User: How does this starting minibinder sit on its target, a DUF1642 domain-containing protein from Homburgvirus?

Target: MKHKVGDRVELIWYEVIREVIIVEELPKGEYVVEFVHDGERETIHEAGIMETGTITKLASEELVKLPTYMEDWLEFGDRQGYDLVDLFNYYNSNMSKEVEGWILNSETNQYKLAMAWLCGYVVEEEEL

Starting design: GPRNLSKAQKLRMVHKLQRRADALERAIDAAIAAAGTDELYRLRAHVRQLKEILDFLEDFVNQ

Predicted complex (target, then binder):
Amino acid sequence: MKHKVGDRVELIWYEVIREVIIVEELPKGEYVVEFVHDGERETIHEAGIMETGTITKLASEELVKLPTYMEDWLEFGDRQGYDLVDLFNYYNSNMSKEVEGWILNSETNQYKLAMAWLCGYVVEEEEL
Amino acid sequence: GPRNLSKAQKLRMVHKLQRRADALERAIDAAIAAAGTDELYRLRAHVRQLKEILDFLEDFVNQ
Repeated sequence: MKHKVGDRVELIWYEVIREVIIVEELPKGEYVVEFVHDGERETIHEAGIMETGTITKLASEELVKLPTYMEDWLEFGDRQGYDLVDLFNYYNSNMSKEVEGWILNSETNQYKLAMAWLCGYVVEEEEL
Repeated sequence: GPRNLSKAQKLRMVHKLQRRADALERAIDAAIAAAGTDELYRLRAHVRQLKEILDFLEDFVNQ
């Protein structure tokens, strides 16, 4: 996920959703952000940054959309008797690098996986 | 597809996972106390993130 200086985004900070503004882009997917509520600055990895409203949208009853390779992972997990702890285990040799990247590089995707596991999902249509 | 689970079934699943994640974190804390490694600290952070997600699921089911 790519962000620009000036973007207003959210992150979970000590169990609280905080609104922040991107103030500097750093190498290796890191950003300096400024907290709106107190003006403090921190360095945050892009994986922890969420688009504003993400948690609220996930709490709706609309089914999450997953790419085909995540459907494959969930179906494999069902056949193996995996629960959500198992599905997040990136040390599992059956987890492809594509699945691992999708999970580890986005907290939003981690929440999507959890919602899909509990409530179901639809598969994103691929462009042909 | 969507799962056809009752609210009570969903809560039982989430609570079972919370207990499993709690047990994992306790085991990781004990291993860290014995000989902490970068890998063990990363694993603890991963389990803590999973616990945050499980709290979200519990709130969602109770709404």

Advisor: Every structure and outcome here is a prediction, with no measured affinity behind it. The binder's second helix lays Leu50, Ile53, Phe56, Leu57 and Phe60 along a largely hydrophobic target surface that includes Phe88, Tyr111 and Met115. Its first helix and opening loop cover the target's Trp117 and Leu118, while binder Arg20 forms salt bridges with target Asp83 and Asp86.

User: What does E39N do, in the binder's second helix?

Advisor: It ranks far worse. Glu39 hydrogen-bonds to the target's Tyr91 and rests against it, whereas asparagine only grazes it, probably because it is shorter. Binder Arg3 also loses its hydrogen bond to the backbone of target Trp117.

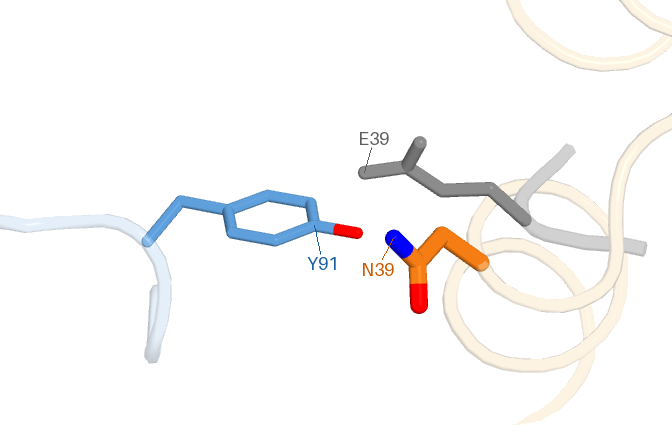
E39N beside Tyr91, with the old side chain gray, the new one orange and the target's residues blue. These views use one predicted model apiece and draw its polar contacts as dashes; only those that persist from model to model count as bonds in the text.

User: How about G1Q/R3V/I53N?

Advisor: This variant ranks far worse, with no reliable placement on the target. It replaces loop residue Arg3, which lies on target Trp117 and Leu118, and puts a polar group where Ile53 meets target Phe88 and Tyr111. Either could hurt, and Gln1's effect cannot be separated.

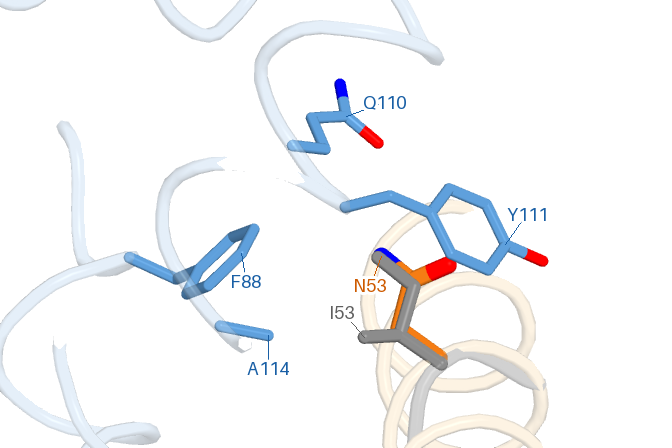
I53N laid onto the earlier pose, near target Phe88, Gln110 and Tyr111.

User: And H46F/E52Y/I53F?

Advisor: Far worse too, and the docking is uncertain. Tyr52 removes a charge near the target's like-charged Glu15, but Phe46 cannot make histidine's hydrogen bond to the backbone of target Phe88, and Phe53 adds bulk. No single mutation can be blamed from this variant.

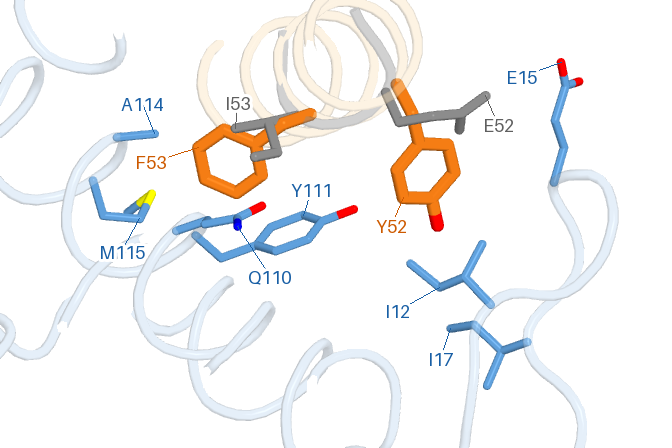
I53F/E52Y laid onto the earlier pose, near target Glu15, Gln110 and Tyr111.

User: What about I28V, in the first helix?

Advisor: It ranks about the same, so the starting design remains the running best. Neither side chain holds a steady contact with the target, which may be why trimming a methyl group matters little.

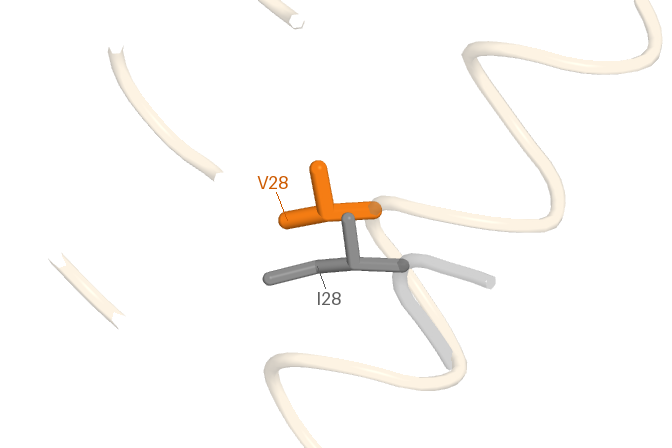
I28V, with no target residue close enough to draw.

User: What happens with L57S/F60M/V61T?

Advisor: The ranking is far worse, and no dependable pose emerges. Binder Leu57 covers target Ala114, Met115 and Leu118, with Phe60 alongside and Val61 at the fringe. Small, polar serine plausibly leaves that patch poorly filled, though the mutations are not separated.

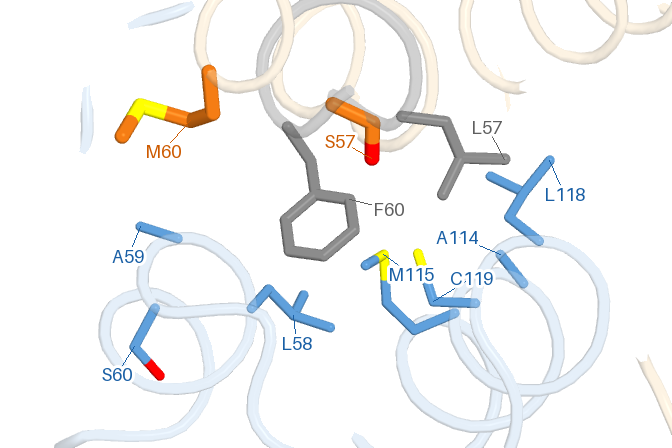
F60M/L57S near target Ala59, Met115, Leu118 and Cys119.

User: And F60H alone?

Advisor: It ranks far worse. Like phenylalanine, histidine sits against target Ala59 and Met115, and it adds a hydrogen bond to Ala59's backbone but loses target Cys119. In this background, the exchange apparently does not pay.

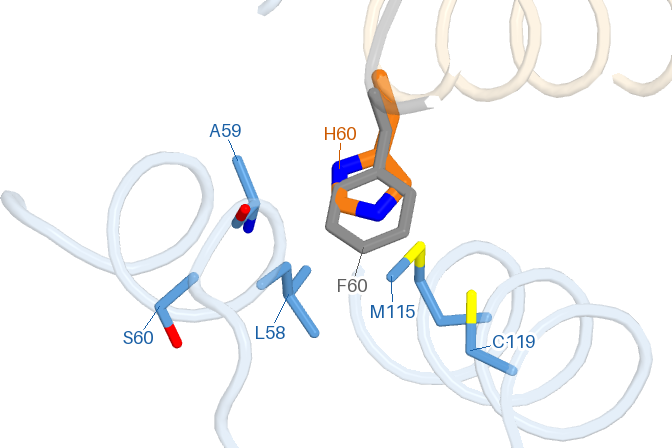
F60H near target Ala59, Met115 and Cys119.

User: How does K10V fare?

Advisor: Far worse, without a trustworthy pose. Lys10, in the first helix, leans on the target's Leu118. Lysine's long hydrocarbon stem can make a hydrophobic contact that short, branched valine may be unable to reproduce.

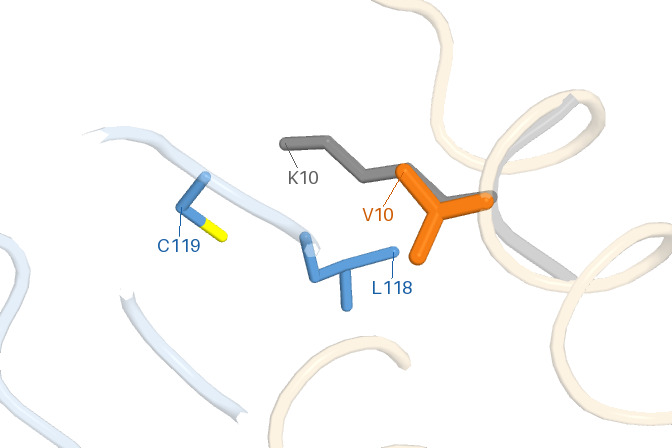
K10V laid onto the earlier pose, near target Leu118 and Cys119.

User: What does I53F do by itself?

Advisor: It ranks far worse, and its position on the target is unresolved. Ile53 fits among target Phe88, Gln110 and Tyr111. Phenylalanine is also hydrophobic, so size or shape is the likely problem, and it could suffice to explain the H46F/E52Y/I53F result.

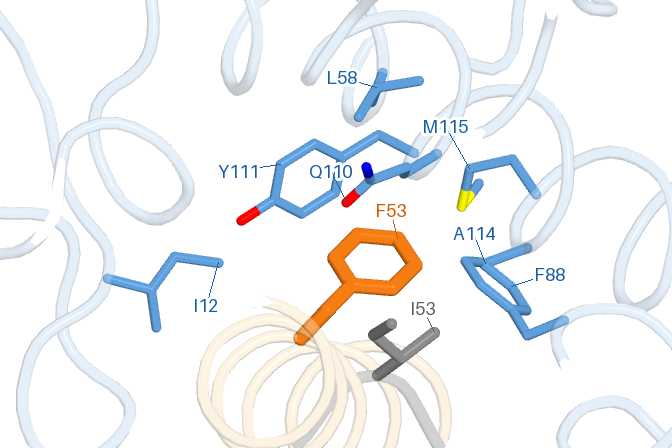
I53F near target Phe88, Gln110 and Tyr111.

User: What about R42Y/L50I/E52A?

Advisor: This one ranks worse. Ile50 keeps target Phe88 but gives up Leu84 and Val85, which leucine reaches. Tyr42 finds no steady partner, and Ala52 sheds the charge near target Glu15 but makes little contact. Binder Glu39 also loses target Tyr91. These losses may outweigh new contacts from the binder's opening loop.

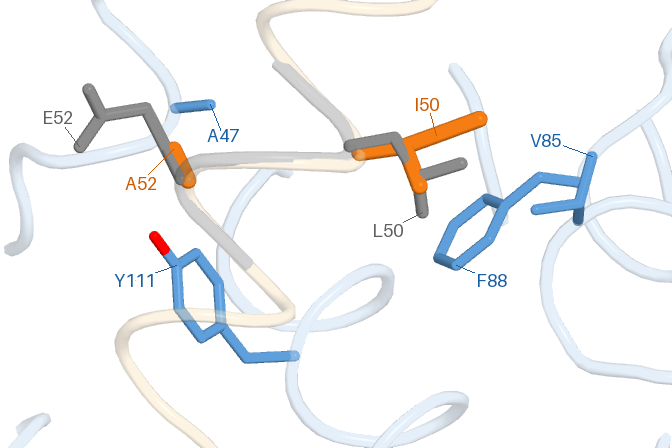
L50I/E52A near target Val85, Phe88 and Tyr111, with the old binder laid onto the new pose.

User: And K10A?

Advisor: It ranks far worse. Alanine hardly reaches target Leu118, the binder shifts, and its Leu57 loses Leu118 too. Together with K10V, this suggests position 10 needs length.

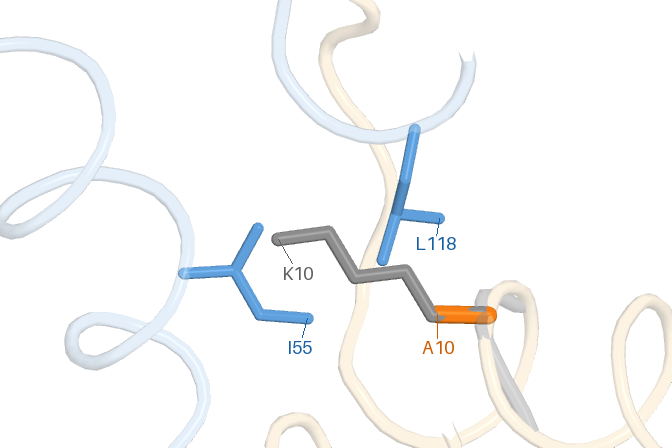
K10A near target Ile55 and Leu118, with the old binder laid onto the new pose.

User: What does L17I do?

Advisor: It ranks better and becomes the running best. In the first helix, isoleucine retains leucine's contacts with target Asp83, Leu84 and Trp117 but lets go of Val85. Binder Arg20 now also rests against target Asp83. A subtle repacking may help, though the contacts give no clear explanation.

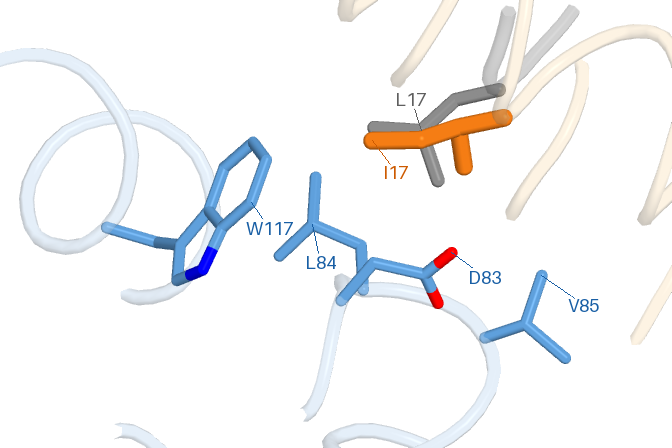
L17I near target Asp83, Leu84, Val85 and Trp117.

User: With Ile17 carried forward, how does F60W do?

Advisor: Far worse than the running best. Tryptophan holds target Met115 and Cys119 but loses Ala59, so the larger ring may sit awkwardly here.

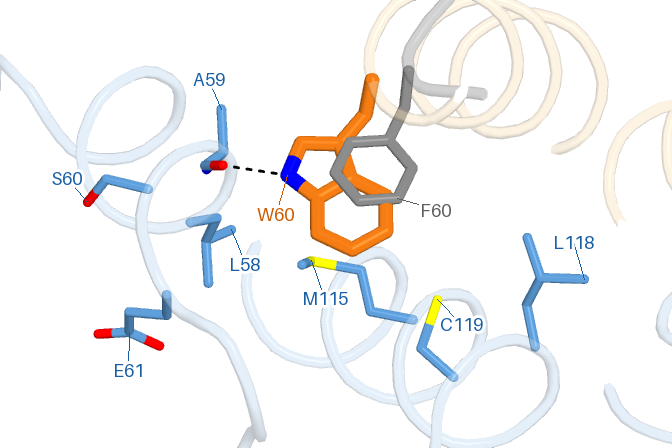
F60W near target Ala59, Met115 and Cys119.

User: And M13Q/R20E/F56K?

Advisor: The variant ranks far worse and has no convincing pose. Gln13 makes the contact with target Trp117 more polar, Glu20 brings negative charge toward target Asp83 and Asp86, and Lys56 puts a charge into a hydrophobic pocket. Any of these could contribute.

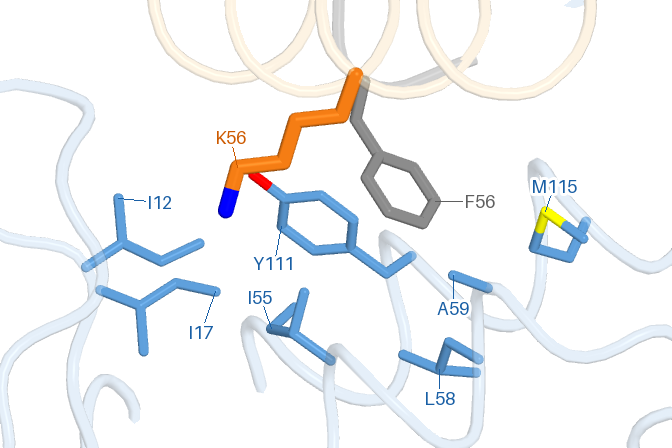
F56K laid onto the earlier pose, near target Ile55, Leu58, Tyr111 and Met115.

User: What about R3L/R20M/L43P?

Advisor: Again far worse, with the placement in doubt. In the running best, Arg3 forms a salt bridge with target Asp78, as Arg20 does with Asp83 and Asp86, and neutral replacements cannot. Proline may also distort the second helix where Leu43 meets target Tyr91. Their shares are unknown.

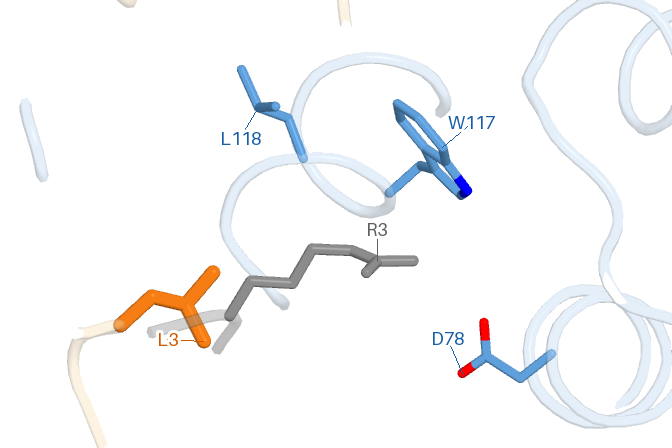
R3L laid onto the earlier pose, near target Asp78, Trp117 and Leu118.

User: How does P2Y compare?

Advisor: It ranks worse. Pro2 nestles against target Leu63, while tyrosine merely brushes Leu63, Cys119 and Gly120. Proline's compact, rigid ring may position the loop better.

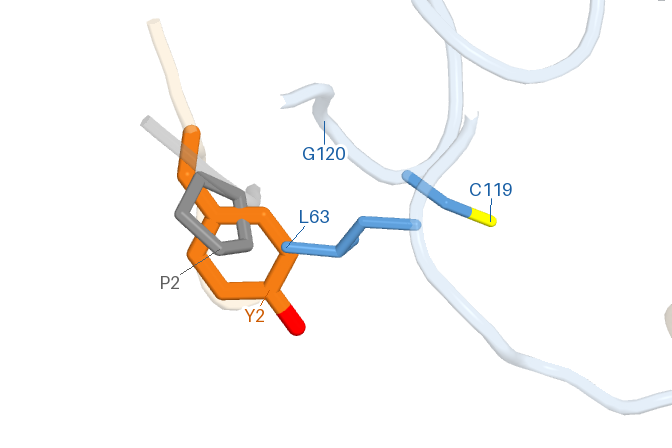
P2Y near target Leu63, Cys119 and Gly120.

User: And L43Q/F56L/L57M?

Advisor: That ranks far worse. Gln43 and Met57 keep their predecessors' partners. Leu56 keeps target Tyr111 but leaves Ile55, Leu58, Ala59 and Met115 for the target's Ile12 and Ile17. That makes position 56 the main suspect, although it is not isolated here.

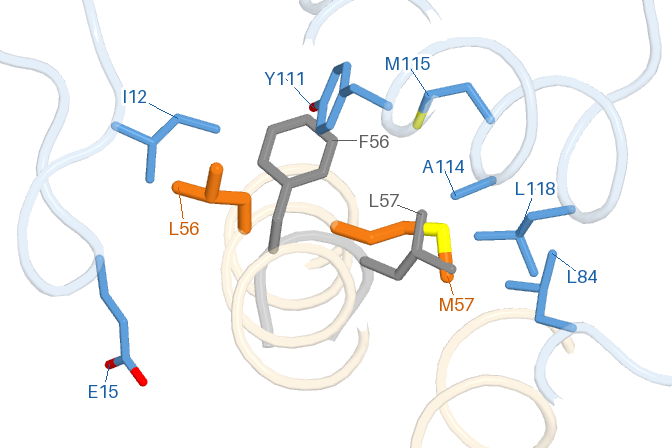
F56L/L57M near target Ile12, Tyr111, Met115 and Leu118.

User: What does F56V do on its own?

Advisor: The result is far worse. Of phenylalanine's partners on the target, valine retains only Tyr111, and binder Phe60 slips off target Cys119. This pocket seems to need the large aromatic ring.

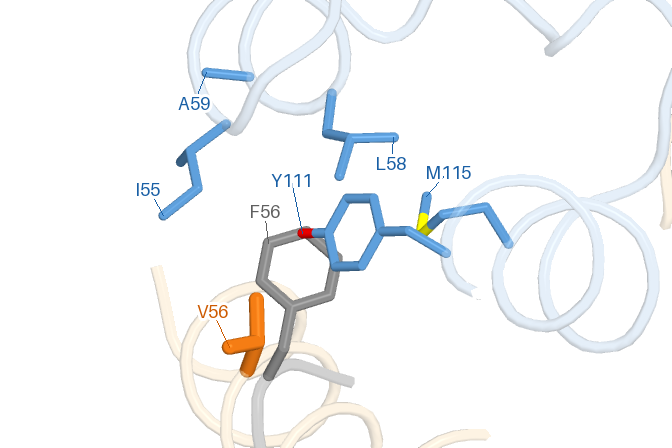
F56V near target Ile55, Leu58, Ala59, Tyr111 and Met115.

User: What about I17A/A35G/F60H?

Advisor: It ranks better and becomes the running best. Ala17 largely withdraws from the target, loop position 35 still has no steady contact, and His60 again trades target Cys119 for a hydrogen bond to Ala59's backbone. Binder Leu54 gains target Leu84, and binder Leu57 gains target Trp117, both former partners of binder Ile17.

Perhaps the smaller residue lets the second helix settle closer. Since F60H alone ranks far worse in the starting design, context seems to matter, and no single mutation earns the credit.

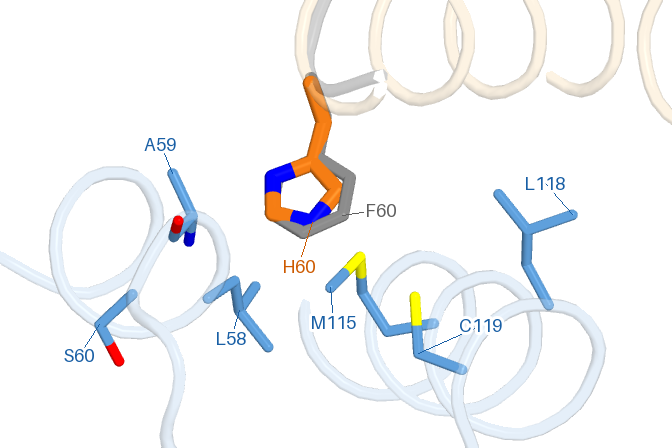
F60H near target Ala59, Met115 and Cys119.

User: Which design is best overall?

Advisor: The one carrying L17A/A35G/F60H relative to the start. It ranks far better than the starting design and has a confidently predicted interface.

Final design: GPRNLSKAQKLRMVHKAQRRADALERAIDAAIAAGGTDELYRLRAHVRQLKEILDFLEDHVNQ

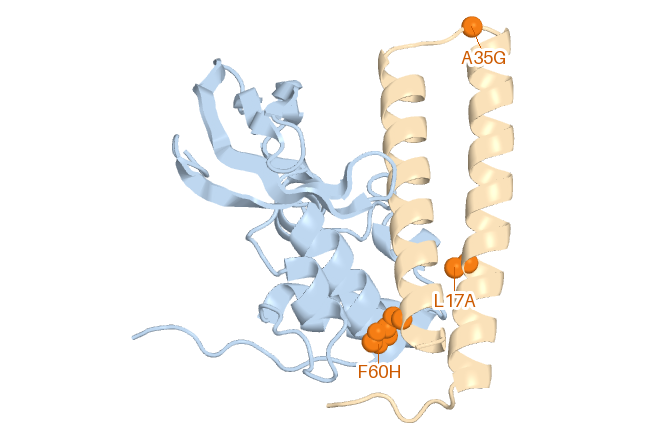
The final complex, with the target pale blue, the binder pale orange and side chains that differ from the start as orange spheres.

User: So what does this target want from a binder?

Advisor: The predictions favor a closely fitted hydrophobic face on the second helix: aromatic Phe56 in the pocket by target Leu58, Tyr111 and Met115, and aliphatic Ile53 by target Phe88. Leu50 and Leu57 flank them, though their evidence comes from combined mutations.

Around that core, they favor compact Pro2 against target Leu63, long Lys10 against target Leu118, and Glu39 reaching target Tyr91. The best design also keeps Arg3 and Arg20 facing target aspartates and His46 bonding to the target's backbone, though none is changed alone. Binder position 17 can be smaller than leucine, at least alongside Gly35 and His60, and histidine at 60 is favored only in that company.

The predictions argue against shortening binder positions 10, 39 or 56, putting phenylalanine at 53 or tryptophan at 60, and probably against placing charged or polar groups at 53, 56 or 57.